Side-chain variants of a minibinder against dTDP-4-dehydrorhamnose 3,5-epimerase

The surface covered by this binder is a stretch of β-strands and adjoining loops, where aromatic and aliphatic side chains lie among charged ones and several backbone groups are open to hydrogen bonding. It belongs to dTDP-4-dehydrorhamnose 3,5-epimerase from Pseudomonadota. All structures and binding effects described here are computed, and none has been measured.

The target sequence is: MRFQATRLQDVKLITLEPVIDERGYFARTFCVHEFAAAGLATAFVQGSVSRTLQAGTLRGMHFQRAPHEEVKLIRCLAGAIYDVLIDIRSTSPTYMQWEAYRLSAGDGLQLYVPHGFAHGFQVLAPETEVSYLMTEFYSAGASDGIRYDDPAFNISWPLPVTEISAKDVGWPDFSGKAPVTR

The starting minibinder, 91 residues long, is: GRTHWLQLILEPLDKPNEYDLTITYFDPDTKKKREVKLKIKAKATPLPSNPKKPGPNDEVEVTLTFTDNGKTFPIPSTLIQVAGALVRATD

Predicted starting complex, target first:
């Protein structure tokens, strides 16, 4: 796997390195040795899949509060997503910055989401499937969020929102302080 | 024609919008891995972000046709985020 830095501190875009033959290809999507050598988390303890029927559906923005922060490894299995990360680590050089990433089925990309990021995505195609590996179990008491249209971030979404959960539309305005420029 | 998986690796050159493109695929007739290297011009678009500024993972749209070992491969319009993509092409 190839690991590339992004604009956001500690975020990685991961390019698969397939072995290609007449049948198609075979590629590792996770390897403890390759992740450790790249300085990334290796203890993924929970995996999940979401399937979303309608394009324009938005899921997020999600995080878990300390001490239940999670690292995520995100891959699109079917369809496509516009994935957005927000750096909410108050000591980070990229605090309160966000960036979007396009992930599509078969594109050979994965997104590595460090601790202390809010994560969400808009579905770009019908019947989109997303795979998640996480280093932390779901904790309802630590589950938290940022609303997709929060004025602190002004995230650019590529489609009108067609479907969103009551929970996700209801997140309060972000109350974090602006970065200290000293 | 037969469908192939192509691995595309894109490396920026010193000039804006100029790239080295490496294409890797399997040739079922010779049963060998093939590597094709091209220099291309392509427009880079920064990923949507705040603040808006250029980053290491800009999107590059690649559309071209290449010939290798007597075969011609159309690469459909493909957005390459970061330095790589997998695509399907029919010879």
């Amino acid at each position: 796997m190839r690991f590339q830095a992004t604009r956001l501190q500690d975020v990685k875009l991961i390019t698969l390195e397939p072995v290609i033959d007449e049948r198609g290809y075979f590629a590792r999507t996770f390897c403890v040795h390759e992740f450790a050598a790249a300085g990334l988390a290796t203890a993924f303890v929970q995996g999940s899949v979401s399937r979303t029927l309608q394009a324009g559906t938005l899921r997020g923005m999600h995080f878990q509060r300390a001490p239940h922060e999670e690292v995520k490894l995100i891959r699109c299995l079917a369809g496509a997503i516009y994935d957005v990360l927000i750096d909410i680590r108050s000591t980070s050089p990229t605090y309160m910055q966000w960036e979007a990433y396009r992930l599509s089925a078969g594109d050979g990309l994965q997104l590595y989401v460090p601790h202390g990021f809010a994560h969400g995505f808009q579905v770009l195609a019908p019947e989109t499937e997303v795979s998640y590996l996480m280093t932390e179990f779901y904790s309802a008491g630590a589950s938290d969020g940022i609303r997709y249209d929060d004025p602190a971030f002004n995230i650019s979404w590529p489609l009108p929102v067609t479907e969103i959960s009551a929970k996700d539309v209801g997140w309060p305005d972000f109350s974090g302080k602006a970065p200290v420029t000293r | 024609g037969r469908t192939h998986w192509l691995q595309l690796i894109l490396e920026p050159l010193d000039k804006p919008n100029e790239y080295d493109l490496t294409i890797t695929y399997f040739d079922p007739d010779t049963k060998k891995k093939r590597e094709v290297k091209l220099k291309i011009k392509a427009k880079a678009t920064p990923l949507p972000s705040n603040p808006k500024k250029p980053g290491p993972n800009d999107e590059v749209e690649v559309t071209l046709t290449f010939t290798d070992n007597g075969k011609t491969f159309p690469i459909p319009s493909t957005l390459i985020q970061v330095a790589g993509a997998l695509v399907r092409a029919t010879d």

Each candidate is made from the best design so far, the incumbent, and compared with it. Mutations are always in the binder.

1. With arginine in place of Lys53, predicted binding is about the same. The lysine, in a binder loop, lies against target Arg7, close to its like charge, and hydrogen-bonds to it through the backbone. Arginine keeps that bond and adds one to target Gln97, but the extra contact brings no evident benefit. The starting design remains the incumbent.

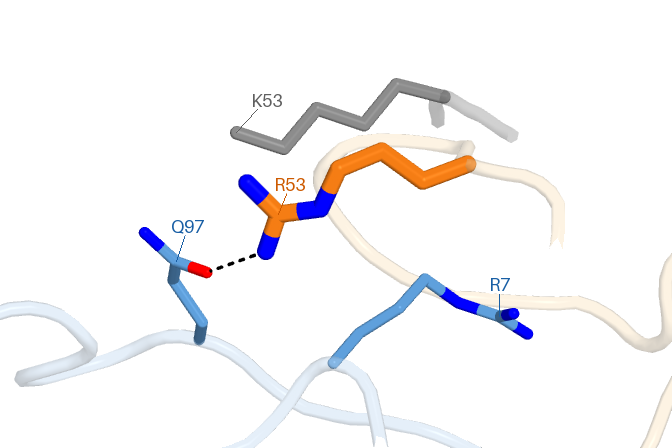
Arginine (orange) in place of Lys53 (gray), with target Arg7 and Gln97 in blue. Each close-up shows one of several predicted models, with close polar atoms joined by dashes; the text counts only contacts that most of the models share.

2. For the candidate with aspartate in place of Glu11, modelled binding improves. The glutamate, on the binder's first strand, has no steady partner, whereas aspartate forms a salt bridge with target Arg2. Since the charge is unchanged, the shorter side chain presumably holds the carboxylate in a better position. Binder Leu47 and Pro48 also gain contacts, and Asp11 is carried forward.

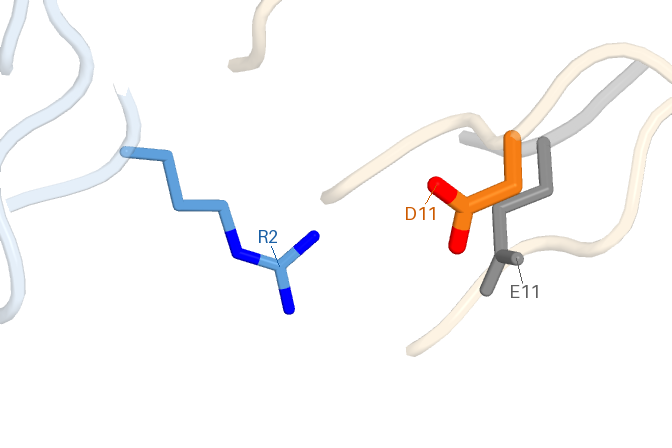
Aspartate in place of Glu11, with target Arg2.

3. Computationally, the binder carrying asparagine in place of Pro51 and glycine in place of Val82 binds far better than the incumbent. Asn51 stays against target Arg7 and Gln97, exchanging proline's backbone hydrogen bond to the former for a hydrogen bond to the latter. On strand 8, valine has no steady target contact, while glycine grazes target Gln4, Leu13 and Thr15. Both mutations are kept, and neither can be credited alone.

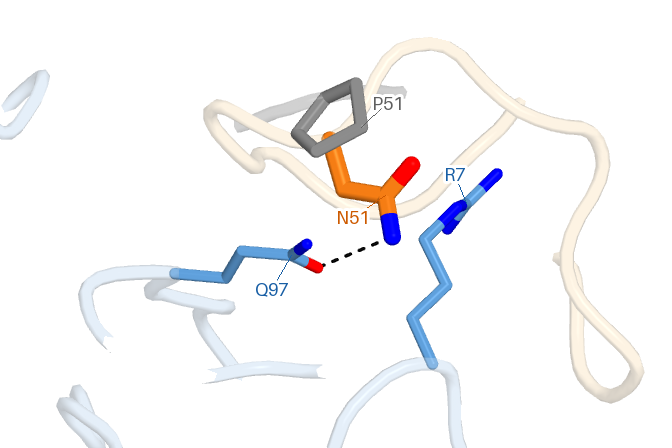
Asparagine in place of Pro51, with target Arg7 and Gln97.

4. Binding with alanine in place of Gly82 is predicted to be far weaker. Alanine rests on target Gln4, which glycine only brushes, and contacts elsewhere drop away, including that of binder Trp5 with target Ile20. Even a methyl group may keep this strand from settling against the target, which would also fit the poorer showing of the earlier designs with valine. Glycine stays.

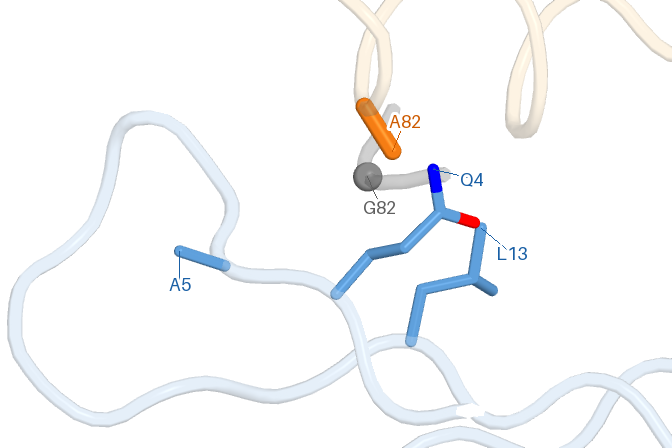
Alanine in place of Gly82, with the old binder laid onto the new pose beside target Gln4, Ala5 and Leu13.

5. For the candidate with valine in place of Trp5 and glutamine in place of Pro46, predicted binding deteriorates sharply. In the incumbent, the tryptophan covers target Ile20, Gly24 and Tyr25, and the proline just reaches target Arg7. The candidate cannot be placed reliably on the target, so its contacts are unknown. Loss of the large ring is a plausible cause, but the two mutations are not separated here.

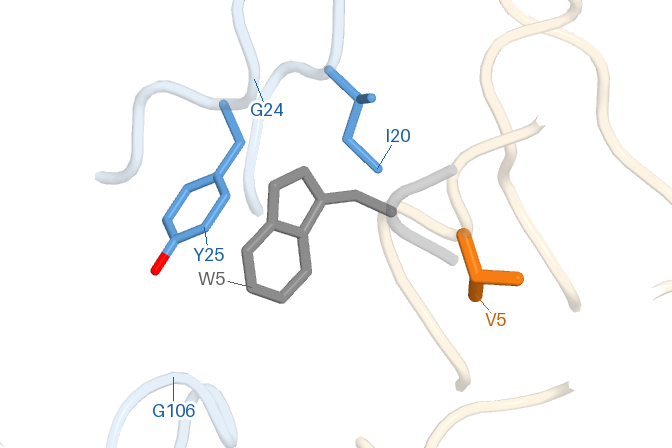
Valine in place of Trp5, laid onto the earlier design's pose, with target Ile20, Gly24 and Tyr25.

6. In the calculations, the binder carrying tyrosine in place of Pro46 compares very unfavorably with the incumbent. Either residue makes only glancing contact with target Arg7, so the local contacts do not explain the loss. Proline may matter because it restrains the binder loop, an idea consistent with the previous candidate, which also lacks it.

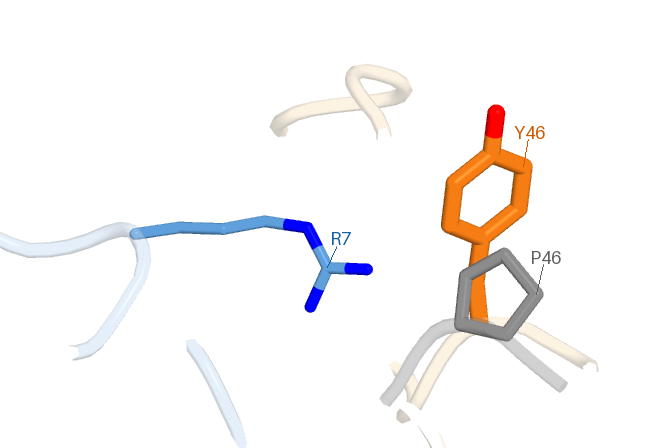
Tyrosine in place of Pro46, with target Arg7.

7. With serine in place of Leu86, binding is predicted to be weaker. The backbone hydrogen bond from this strand 8 position to target Asp107 survives, but leucine's contacts with target Pro18 and Tyr25 disappear. A small hydroxyl side chain is probably a poor cover for those two rings, and the incumbent keeps its leucine.

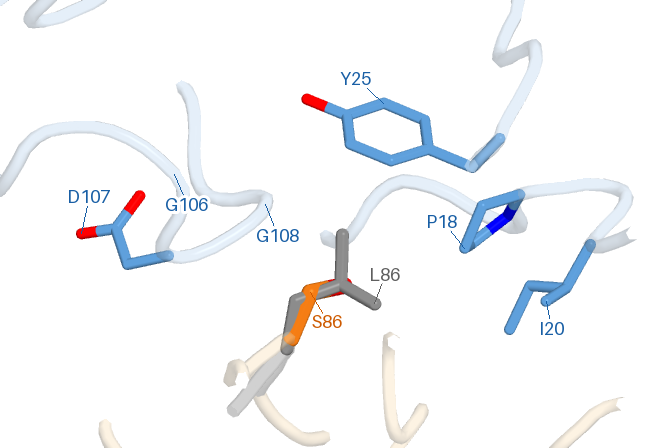
Serine in place of Leu86, with target Pro18, Tyr25 and Asp107.

8. For the candidate with histidine in place of Leu6, binding is expected to improve. Leucine has no steady target contact, and histidine only skims target Ile20. Elsewhere, the backbones of binder Asn51, Gly82 and Gly84 gain hydrogen bonds to target Arg7, Arg2 and Thr15, respectively, while some side-chain packing is lost. The benefit may therefore come from a small change in how the binder sits. His6 joins the incumbent.

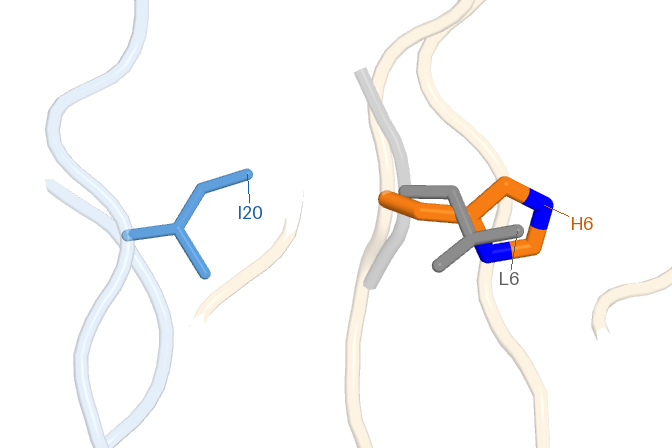
Histidine in place of Leu6, with target Ile20.

9. Computationally, the binder carrying threonine in place of Lys33 binds less well than the incumbent. The lysine, on strand 3, has no lasting partner, whereas threonine hydrogen-bonds to the backbone of target Ile20. However, binder Asn51 and Gly82 lose their backbone bonds to target Arg7 and Arg2. The local gain seems to be outweighed across the interface, so Lys33 stays.

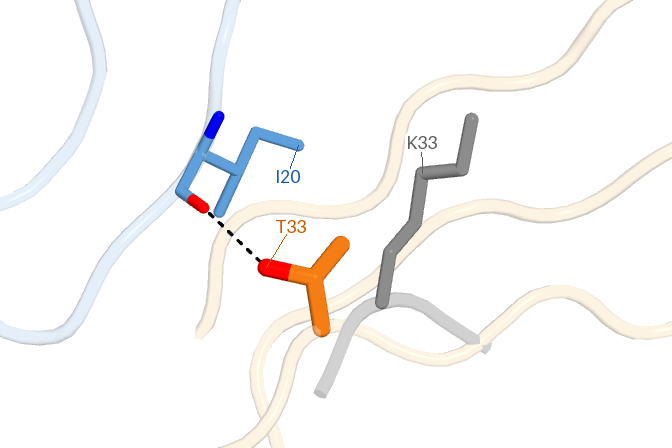
Threonine in place of Lys33, with target Ile20.

10. Predicted binding with glutamate in place of Leu47 is much weaker. The leucine lies across target Glu99 and Tyr101. Glutamate retains the backbone hydrogen bond to target Arg7 and still meets Glu99, but it loses the tyrosine. Giving up a nonpolar contact while bringing two acidic side chains together is the likely cost.

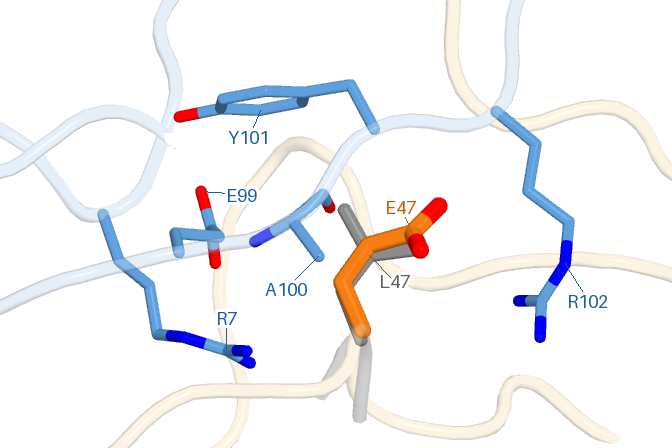
Glutamate in place of Leu47, with target Arg7, Glu99 and Tyr101.

11. For serine in place of Leu86, now in the binder that carries His6, modelled binding deteriorates greatly. Here leucine rests against target Tyr25 and Asp107, and serine again preserves only the backbone bond to Asp107. The backbone bonds that arrived with His6 also go. Losses in both backgrounds suggest that this position needs its hydrophobic side chain as well as its backbone pairing.

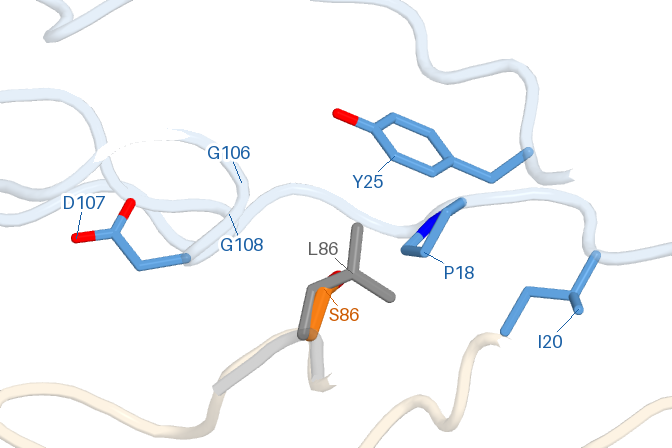
Serine in place of Leu86, with target Pro18, Ile20, Tyr25 and Asp107.

12. In the model, the binder carrying leucine in place of Gln7 binds far less well than the incumbent. Glutamine, on the first strand, both touches target Pro18 and hydrogen-bonds to the backbone of target Leu16. Leucine keeps the proline contact but has no polar group to make the bond, which may leave that piece of target backbone without a partner.

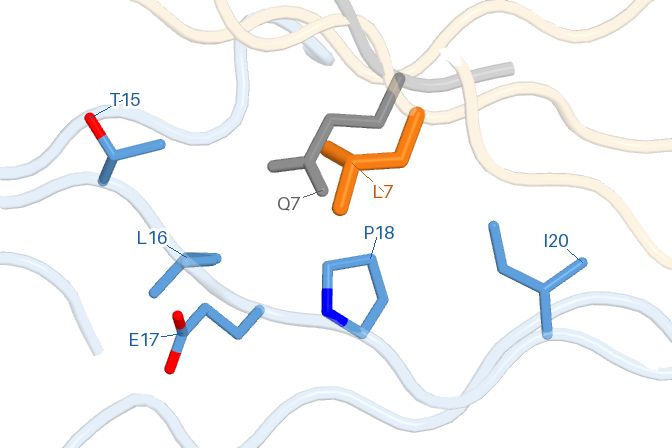
Leucine in place of Gln7, with target Leu16 and Pro18.

13. With tryptophan in place of Ser49, computed binding is far weaker. Serine hydrogen-bonds to the backbone of target Trp98 and sits against target Glu99. Tryptophan spreads over target Tyr82, Trp98, Glu99 and Ala100 but loses that bond, while binder Leu47 and Pro48 part from target Tyr101 and Tyr82, respectively. The bulky ring appears to win its contacts by displacing its neighbors in the loop.

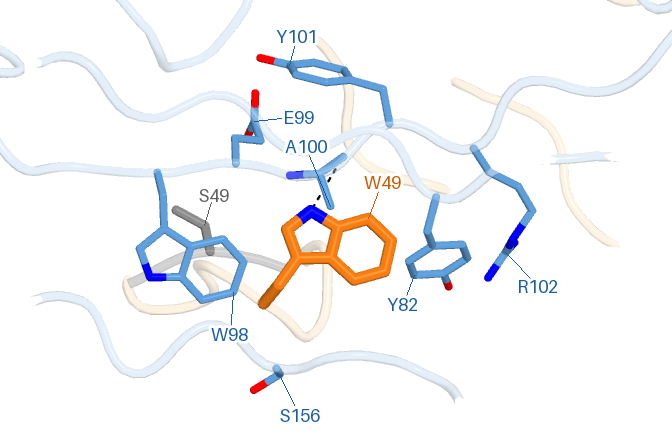
Tryptophan in place of Ser49, with target Tyr82, Trp98, Glu99 and Ala100.

14. For the candidate with tyrosine in place of Asn57, binding is expected to deteriorate. Asparagine rests on target Thr6, whereas tyrosine lies against target Gln4 and hydrogen-bonds to it. Meanwhile binder Gln7 loses its bond to target Leu16, and binder Asp11 its salt bridge with target Arg2. Accommodating the larger residue probably disturbs these polar contacts.

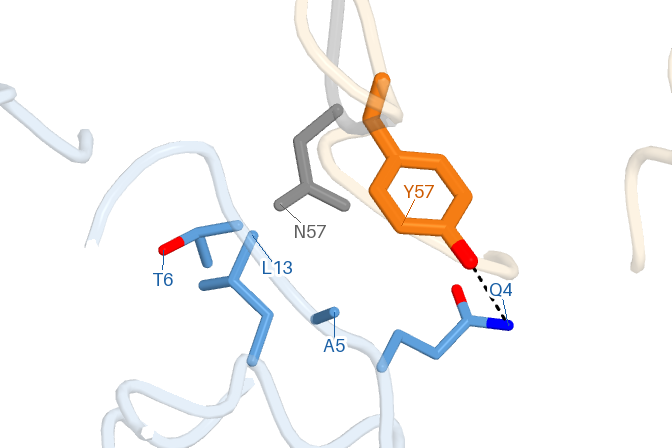
Tyrosine in place of Asn57, with target Gln4 and Thr6.

15. Computationally, the binder carrying arginine in place of Trp5 compares very poorly with the incumbent. Tryptophan lies over target Gly24 and Tyr25, while arginine reaches only the tyrosine. A broad, flat indole is well suited to the surface left open by a glycine, and a flexible charged chain is unlikely to replace it. This single mutation supports the suspicion about Trp5 raised by candidate 5.

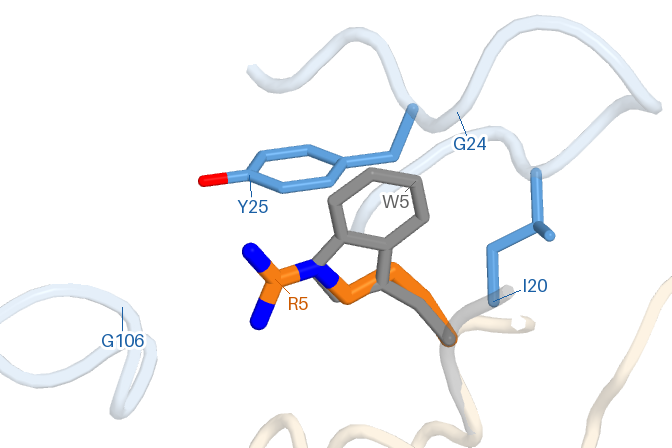
Arginine in place of Trp5, with target Gly24 and Tyr25.

16. Binding with tyrosine in place of Gln7 is predicted to be weaker. Tyrosine preserves the hydrogen bond to the backbone of target Leu16 and the contact with target Pro18, and adds packing against Leu16. Those local contacts do not account for the decline. The cost may lie elsewhere, since the salt bridge between binder Asp11 and target Arg2 is among the interactions lost.

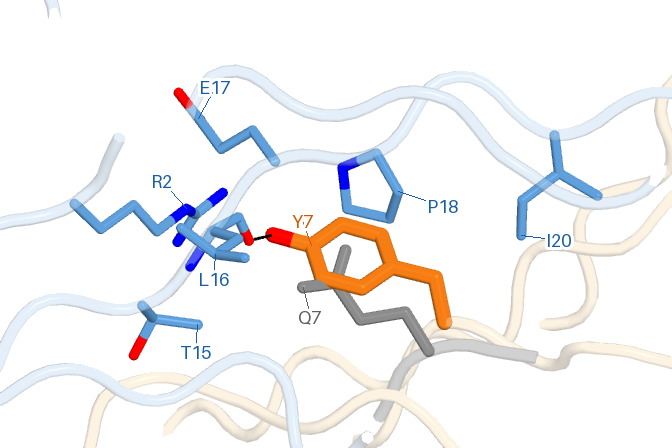
Tyrosine in place of Gln7, with target Arg2, Leu16 and Pro18.

17. For the candidate with serine in place of Gln7, modelled binding falls off steeply. Serine still touches target Pro18 but makes no bond to the backbone of target Leu16, presumably because it is too short. Both serine and leucine lose this bond and suffer more than tyrosine, which keeps it, so reach and polarity seem to matter together.

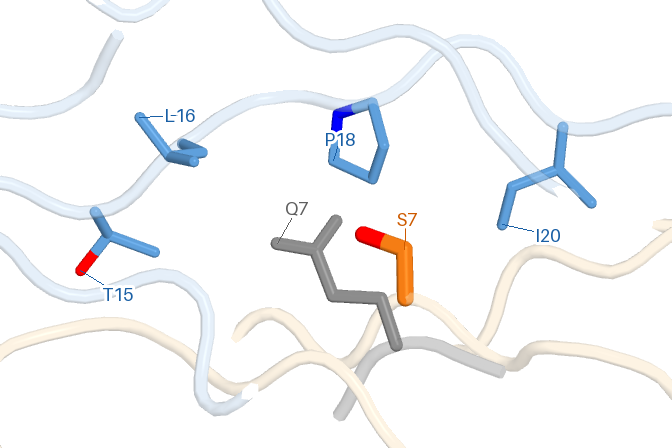
Serine in place of Gln7, with target Leu16 and Pro18.

18. In the calculations, the binder carrying lysine in place of Gln7 binds far worse than the incumbent. No trustworthy arrangement of the complex emerges, so the fate of glutamine's contacts with target Leu16 and Pro18 is unknown. Lysine has length and can donate hydrogen bonds, but its charge may be unwelcome near target Arg2, though that is conjecture. Gln7 stays.

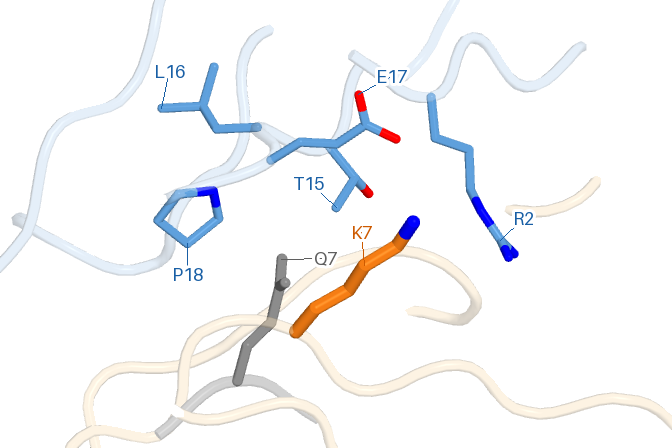
Lysine in place of Gln7, laid onto the earlier design's pose, with target Arg2, Leu16 and Pro18.

The best design overall is candidate 8, with histidine in place of Leu6, aspartate in place of Glu11, asparagine in place of Pro51 and glycine in place of Val82. It is predicted to bind far better than the start, and its interface is modelled with confidence.

Its sequence is: GRTHWHQLILDPLDKPNEYDLTITYFDPDTKKKREVKLKIKAKATPLPSNNKKPGPNDEVEVTLTFTDNGKTFPIPSTLIQGAGALVRATD

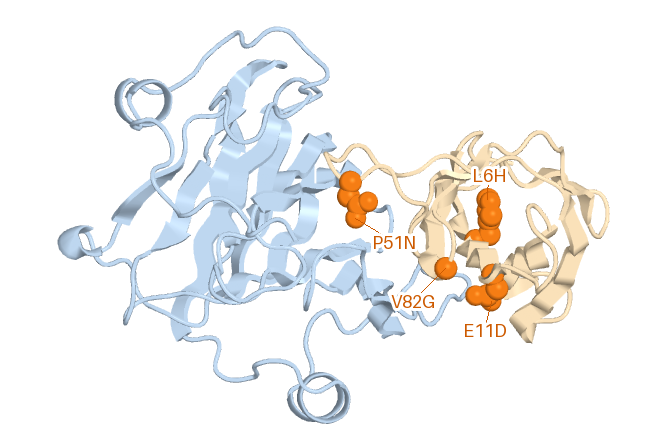
The whole final complex, with the target in pale blue, the binder in pale orange and the side chains that differ from the start as orange spheres.

Against the target loop around Tyr25, the predictions favor large nonpolar side chains, namely tryptophan at binder position 5 and leucine at 86. Binder Phe26 covers target Ile20 to Glu22 nearby, although no candidate tests it. Along the binder's first strand they favor polar groups of suitable length: glutamine at 7 to reach the backbone of target Leu16, and aspartate at 11 to pair with target Arg2. Histidine at 6 helps, apparently indirectly.

Along the target strand from Met96 to Tyr101, the predictions favor a closely fitted binder loop, with proline at 46, hydrophobic leucine at 47 and a small hydrogen-bonding serine at 49. Binder Pro48 and Asn50 add bonds to the target backbone, and Asn51 bonds to target Gln97. Near the target's N-terminus, asparagine is preferred to tyrosine at binder position 57, and glycine to alanine at 82, where the binder makes its contacts through the backbone.

The changes to avoid, by these predictions, are polar or charged replacements at the hydrophobic contacts, added bulk at positions 49, 57 and 82, and new local contacts that come at the expense of hydrogen bonds and salt bridges elsewhere in the interface.